The target is a bacterial DUF2249 domain-containing protein.

Target sequence: MSARDQAAVVVDARQMEPPEPFVKTMEGLDELKDGEKLLLMLYREPHPLYRTLALNGYTYRASTEPDGTVEILIWKAV

Starting nanobody binder, numbered sequentially along the chain: QVQLVESGGGLVQPGRSLRLSCAASGYSIRYAYLAWYRQAPGKQRELVASIFPFGSTNYADSVKGRFTISRDNGKNTVYLQMNSLKPEDTAVYYCNVFDSPYWGQGTQVTVSS

Computed backbone of the complex, before any changes:
Amino acid sequence: MSARDQAAVVVDARQMEPPEPFVKTMEGLDELKDGEKLLLMLYREPHPLYRTLALNGYTYRASTEPDGTVEILIWKAV
Amino acid sequence: QVQLVESGGGLVQPGRSLRLSCAASGYSIRYAYLAWYRQAPGKQRELVASIFPFGSTNYADSVKGRFTISRDNGKNTVYLQMNSLKPEDTAVYYCNVFDSPYWGQGTQVTVSS
Repeated sequence: MSARDQAAVVVDARQMEPPEPFVKTMEGLDELKDGEKLLLMLYREPHPLYRTLALNGYTYRASTEPDGTVEILIWKAV
Repeated sequence: QVQLVESGGGLVQPGRSLRLSCAASGYSIRYAYLAWYRQAPGKQRELVASIFPFGSTNYADSVKGRFTISRDNGKNTVYLQMNSLKPEDTAVYYCNVFDSPYWGQGTQVTVSS
């Protein structure tokens, strides 16, 4: 099952300029319902975001596609 | 397109207080990671305080207990409350949103007797 099939919210940040990727991700996370996941797509590892996720009780799984897209599946830790 | 305008600086005596404002336009600050920085003449710009979405804050050791960062999403504004000001706090204060390369003019804070 692909990350895209698991996500209730998709944030495609590959064409976004700073600070929009972070802002849109946080907005999407605030909208998640219990058990739902968010998919973030961008072209680089967003290391500062990972710290924010940990501080706010989120977990994530990151992978890189052959075309260079970093896919980050994010959900509320139980 | 994102604009941040700092205000509220001035000349004050040691021990007094100032409240800085950072008004944002072009997008909502509700989900932004915002921070205050300062730069004294001849020194590097340093982080003073930051506020994450959902409320977590961080402070430089030199200002802990004296400065408080806060946000008002309804006014699209971030604040820095500066109490017990010292001459060492003299600097231009800037606010910035994470991941943005664009800086405002800043607001001068001068603490002098």

Every structure and binding outcome here is a prediction, with no experimental measurement behind it.

Does tyrosine in place of the binder's Pro53 damage the interface? Yes, predicted binding suffers greatly. In the starting design, which serves as the reference, this CDR2 proline rests against the target's Phe22 and Met26. With tyrosine, the binder has no reliable modelled position, perhaps because the site needs proline's compact ring or its hold on the loop backbone.

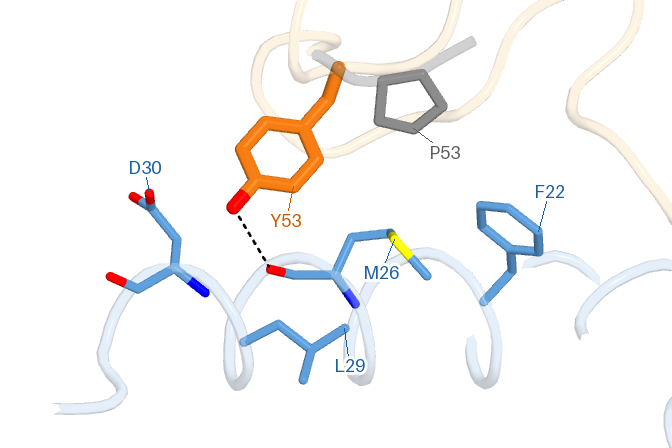
Tyrosine (orange) in place of the binder's Pro53 (gray), with target Phe22, Met26, Leu29 and Asp30 in blue. Each close-up shows one of several predicted models, with close polar atoms joined by dashes; the text follows the consensus of the predictions, so the two can differ.

With leucine in place of Tyr27 and asparagine in place of Tyr31, both in CDR1, how does the binder compare with the reference? It is predicted to bind worse. Tyr27 only grazes target Pro19, but Tyr31 lies across target Val23, Met26, Glu27 and Asp30 and hydrogen-bonds to that aspartate. The variant cannot be placed with confidence. Asparagine may be too small to cover this stretch of helix, though either edit could be responsible.

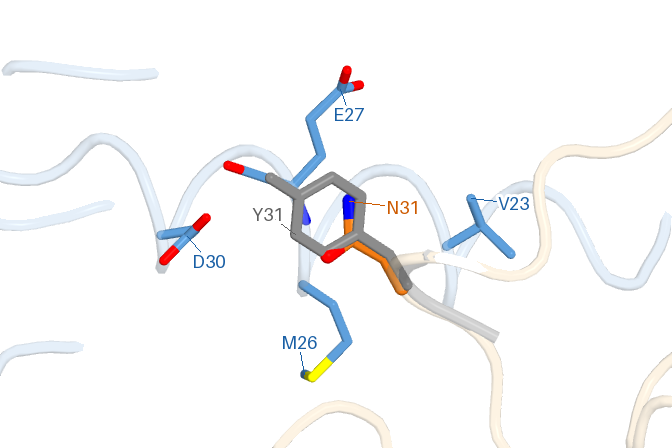
Asparagine in place of Tyr31, overlaid on the reference pose, with target Val23, Met26, Glu27 and Asp30.

Were the binder to carry leucine in place of Pro53, how would it fare? Likely far worse than the reference. Proline's fit against target Phe22 and Met26 again gives way to an uncertain pose. Since leucine is also nonpolar, shape or backbone restraint probably matters more here than hydrophobicity alone.

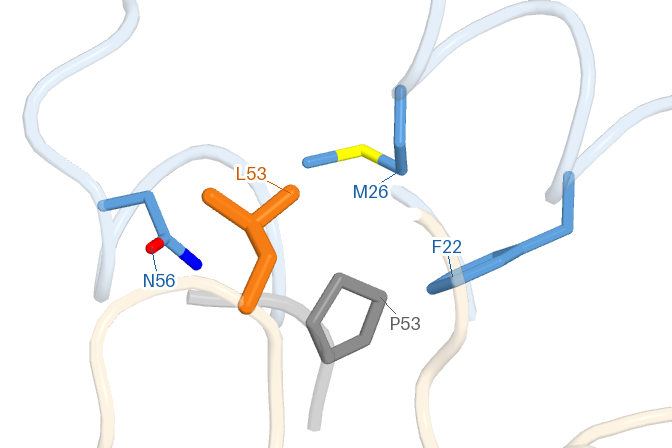
Leucine in place of Pro53, with target Phe22, Met26 and Asn56.

Do glutamine in place of the binder's Tyr33 and asparagine in place of its Ser56 damage the interface? No, they likely benefit binding greatly, and this variant becomes the reference. In CDR1, glutamine keeps tyrosine's contact with target Phe22. In CDR2, asparagine brushes target Leu55 and Asn56, where serine has no lasting partner. Binder Asp99 meanwhile stops packing against target Pro18. A slimmer polar side chain may suit position 33, but the credit cannot be divided between the edits.

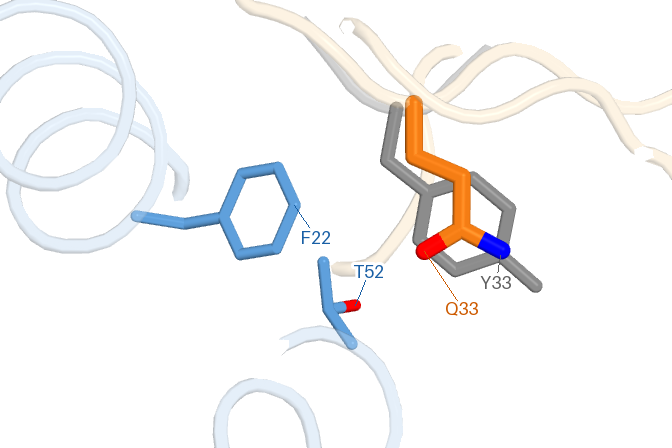
Glutamine in place of Tyr33, with target Phe22 and Thr52.

With glutamate in place of Asn58 in CDR2, how does the binder compare with the reference? It is predicted to bind better, and the edit is carried forward. Asparagine hardly reaches target Arg51, whereas the longer, negatively charged glutamate forms a salt bridge with it. That pairing plausibly helps, even though binder Phe54 loses contact with target Tyr58.

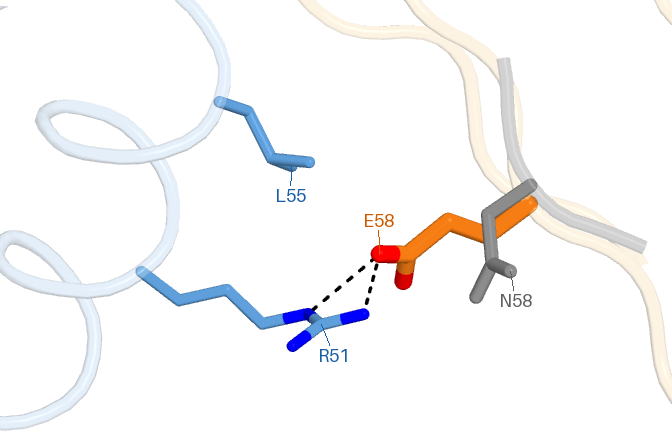
Glutamate in place of Asn58, with target Arg51 and Leu55.

Were the binder to carry isoleucine in place of Phe52 and valine in place of Tyr102, how would it fare? Likely far worse than the reference. Isoleucine preserves the CDR2 contacts with target Thr52 and Leu55, but the short valine in CDR3 gives up tyrosine's contact with target Pro19. Binder Asp99 regains target Pro18, while binder Tyr27 loses a hydrogen bond to target Glu20 and binder Ser100 comes off Pro19. Disruption around Pro19 may be the cost, although neither edit is tested alone.

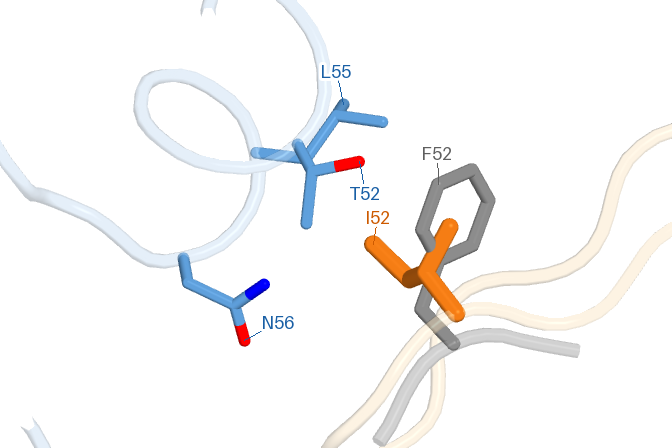
Isoleucine in place of Phe52, with target Thr52, Leu55 and Asn56.

Do tyrosine in place of the binder's Asn56 and leucine in place of its Ser100 harm the interface? Yes, binding likely suffers badly. Position 56 trades the reference's hydrogen bond with the target's own Asn56 for packing against target Leu55. Position 100 leaves target Pro19 and only skims Pro18, and binder Tyr27 loses its bond to target Glu20. New contacts from binder Gln33, Phe98 and Asp99 to target Thr52, Phe22 and Pro18, respectively, do not compensate. Added bulk at either site may shift the binder.

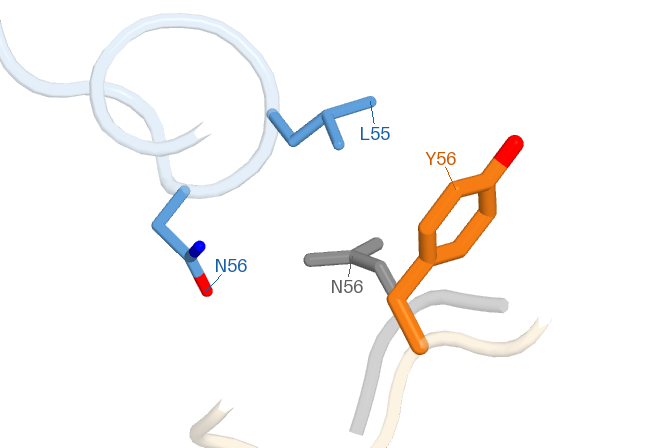
Tyrosine in place of the binder's Asn56, with target Leu55 and Asn56.

With isoleucine in place of Glu58 and tyrosine in place of Phe98, how does the binder compare with the reference? It is predicted to bind comparably, and neither edit is kept. The salt bridge to target Arg51 disappears, and position 98 in CDR3 exchanges packing against target Pro48 for a glancing touch on Pro19. Binder Phe52 loses target Leu55 but gains Phe22. The lost contacts appear either dispensable or offset.

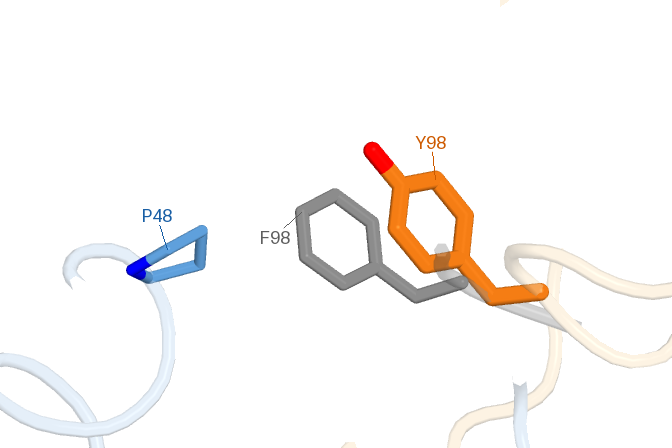
Tyrosine in place of Phe98, with target Pro48.

Were the binder to carry valine in place of Asp99 in CDR3, how would it fare? Likely far worse than the reference. Aspartate only skirts target Pro18 and Pro19, while valine settles against Pro19. However, binder Ser100 loses that same proline, and binder Tyr27 loses its bond to target Glu20. The new hydrophobic contact seems to displace a more useful arrangement.

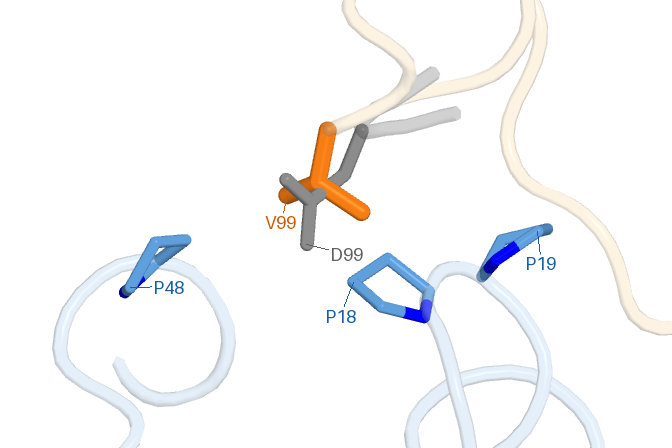
Valine in place of Asp99, with target Pro18, Pro19 and Pro48.

Does threonine in place of the binder's Ser28 damage the interface? No, binding likely holds, and the reference stays unchanged. Neither side chain at this CDR1 position makes steady contact with the target, so the extra methyl group probably has little to act on.

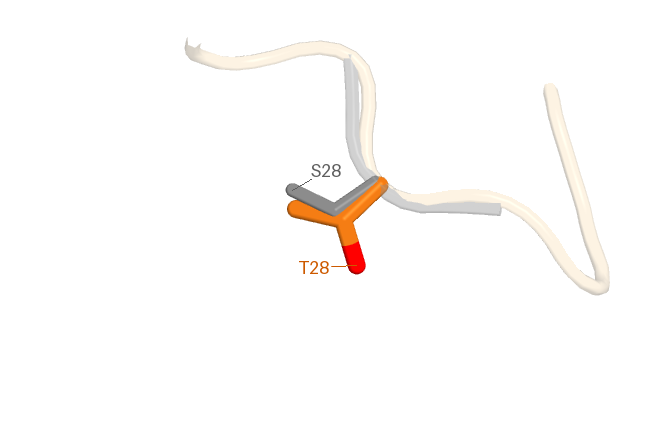
Threonine in place of Ser28, with no target residue close enough to draw.

With glycine in place of Ala32 and tyrosine in place of Gln33, how does the binder compare with the reference? It is predicted to bind far worse. Position 33 still meets target Phe22, and glycine keeps alanine's faint contact with Phe22 but not with target Val23. Binder Tyr27 swaps its bond to target Glu20 for contact with Pro19, which binder Ser100 loses. Binder Phe52 and Pro53 gain target Arg51 and Thr52, respectively. Glycine's flexibility, tyrosine's bulk or both may reseat the loops.

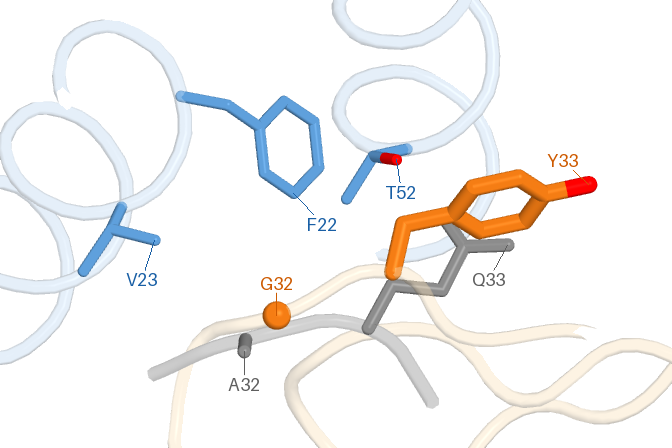
Tyrosine in place of Gln33 and glycine in place of Ala32, with target Phe22, Val23 and Thr52.

Were the binder to carry tryptophan in place of Glu58, how would it fare? Likely on par with the reference, so glutamate stays. Tryptophan finds no stable partner, the salt bridge to target Arg51 goes, and binder Phe52 leaves target Leu55. The bridge thus looks optional, and the contacts do not fully explain glutamate's earlier advantage over asparagine.

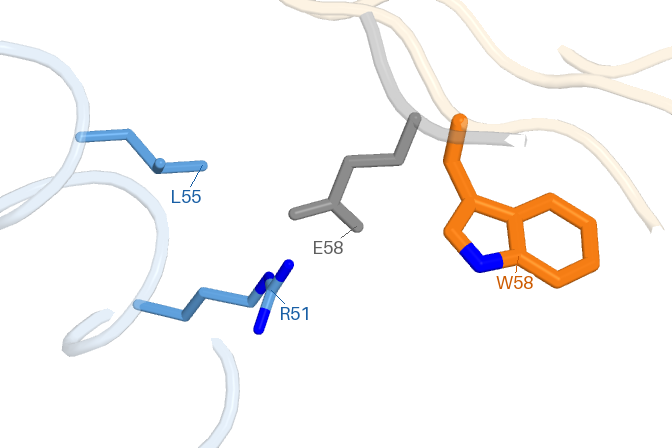
Tryptophan in place of Glu58, with target Arg51 and Leu55.

Does leucine in place of the binder's Gln33 harm the interface? Yes, binding likely suffers. Leucine still lies against target Phe22, but binder Tyr27 and Ser100 lose their respective contacts with target Glu20 and Pro19. The two side chains are similar in size, which suggests that glutamine's polar amide or unbranched stem helps position the neighboring loops.

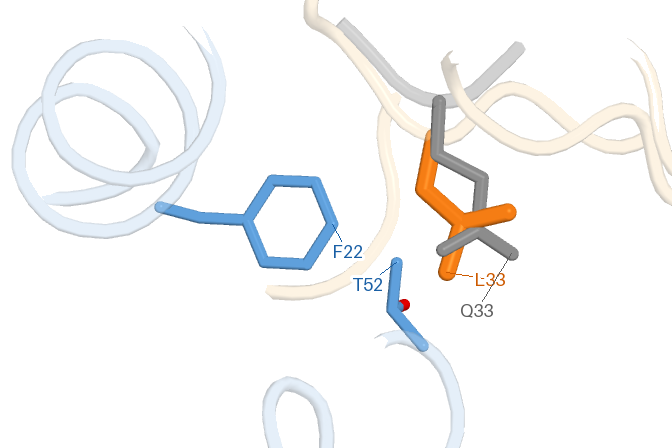
Leucine in place of Gln33, with target Phe22 and Thr52.

With methionine in place of Leu34 in CDR1, how does the binder compare with the reference? It is predicted to bind better and becomes the new reference. Neither residue steadily touches the target, and binder Phe52 loses target Leu55, so the contacts do not explain the gain. The more flexible methionine might adjust packing beneath the loop.

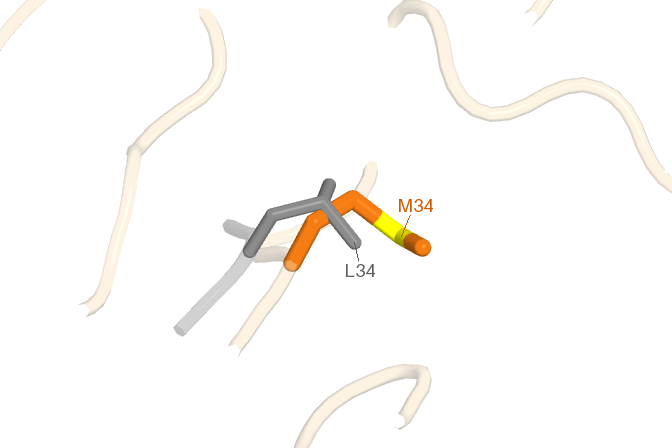
Methionine in place of Leu34, with no target residue close enough to draw.

Were the binder to carry phenylalanine in place of Tyr27 and aspartate in place of Phe54, how would it fare? Likely far worse than the reference, and no dependable pose emerges. The first edit removes the hydroxyl available for bonding to target Glu20. The second replaces a CDR2 ring lying against target Met26, Leu29, Asp30 and Asn56 with a charge that Asp30 may repel. Either could contribute.

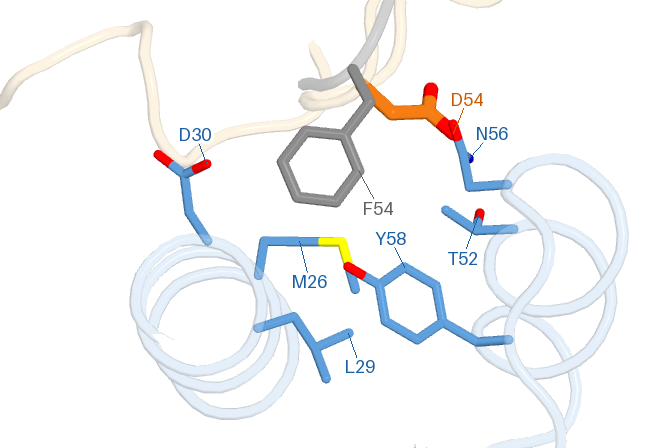
Aspartate in place of Phe54, overlaid on the reference pose, with target Met26, Leu29, Asp30, Thr52, Asn56 and Tyr58.

Do valine in place of the binder's Pro53 and serine in place of its Asn56 damage the interface? Yes, binding likely suffers severely. The reference has proline against target Phe22 and Met26 and asparagine bonded to target Asn56, whereas the variant's placement is uncertain. Losing proline may be enough, given the earlier single edits, though serine's shorter reach could add to the cost.

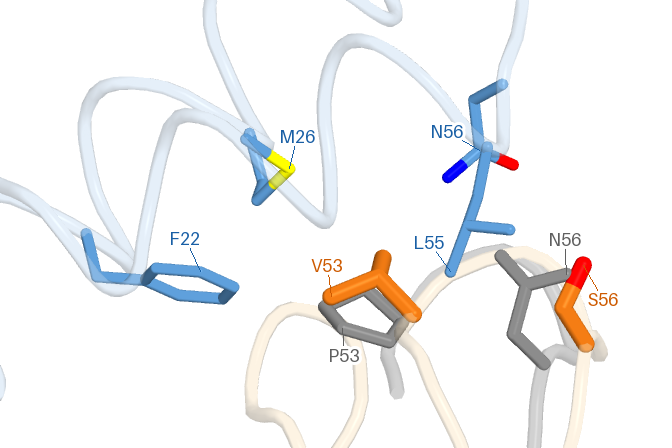
Valine in place of Pro53 and serine in place of the binder's Asn56, with target Phe22, Met26, Leu55 and Asn56.

With asparagine in place of Pro53 and lysine in place of Asp99, how does the binder compare with the reference? It is predicted to bind far worse, with no trustworthy pose. Polar asparagine seems a poor substitute for proline beside target Phe22 and Met26. Lysine also reverses the charge where aspartate grazes target Pro18 and Pro19, and the two effects cannot be separated.

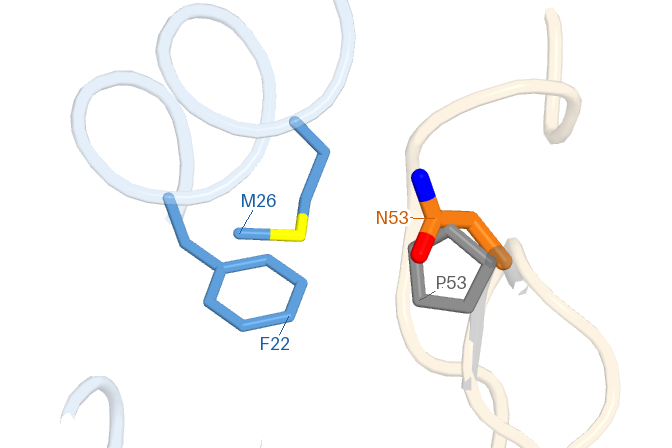
Asparagine in place of Pro53, overlaid on the reference pose, with target Phe22 and Met26.

Were the binder to carry leucine in place of Phe54 and arginine in place of Ser100, how would it fare? Likely far worse than the reference, and its position on the target is unresolved. Leucine may cover target Met26, Leu29, Asp30 and Asn56 less well than the flat ring does, or arginine may be too large for serine's spot against target Pro19.

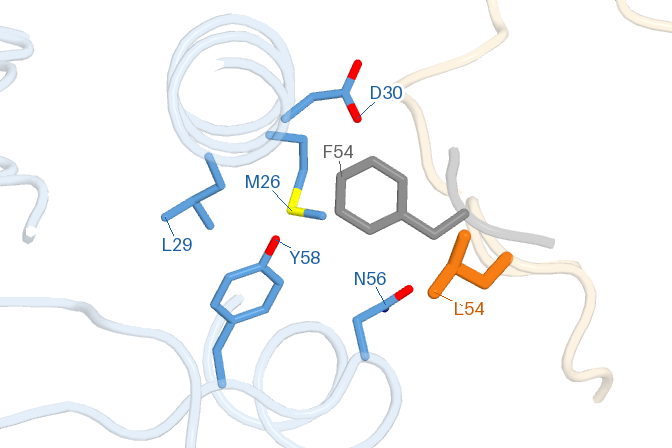
Leucine in place of Phe54, with target Met26, Leu29, Asp30, Asn56 and Tyr58.

The best design overall carries glutamine in place of Tyr33, methionine in place of Leu34, asparagine in place of Ser56 and glutamate in place of Asn58. It is predicted to bind far better than the start, with a confidently modelled interface.

Final sequence: QVQLVESGGGLVQPGRSLRLSCAASGYSIRYAQMAWYRQAPGKQRELVASIFPFGNTEYADSVKGRFTISRDNGKNTVYLQMNSLKPEDTAVYYCNVFDSPYWGQGTQVTVSS

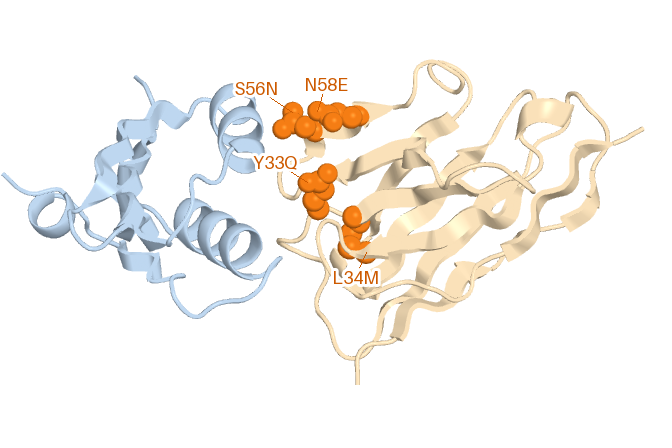
The whole final complex, with the target pale blue, the binder pale orange and the side chains that differ from the start as orange spheres.

The predictions favor a binder that covers the target's helix from Phe22 to Asp30 with rings: a compact proline at 53, a hydrogen-bonding tyrosine at 31 and a phenylalanine at 54. The case is strongest for Pro53, since the other two change only in paired edits. Nearby, they favor polar amides, with binder Gln33 against target Phe22 and, less certainly, binder Asn56 bonded to target Asn56. Methionine is preferred to leucine at 34 despite making no steady contact. Binder Glu58 pairs with target Arg51, although that position also tolerates uncharged side chains.

At the other edge, the predictions favor keeping binder Tyr27 bonded to target Glu20 and the small binder Ser100 against target Pro19, since variants that lose these contacts consistently fare worse. The clearest edits to avoid are replacing Pro53 and putting a branched hydrophobic residue at binder position 33 or 99. Paired edits also caution against removing the rings at 31 and 54, shrinking those at 52 and 102, or adding bulk at 56 and 100.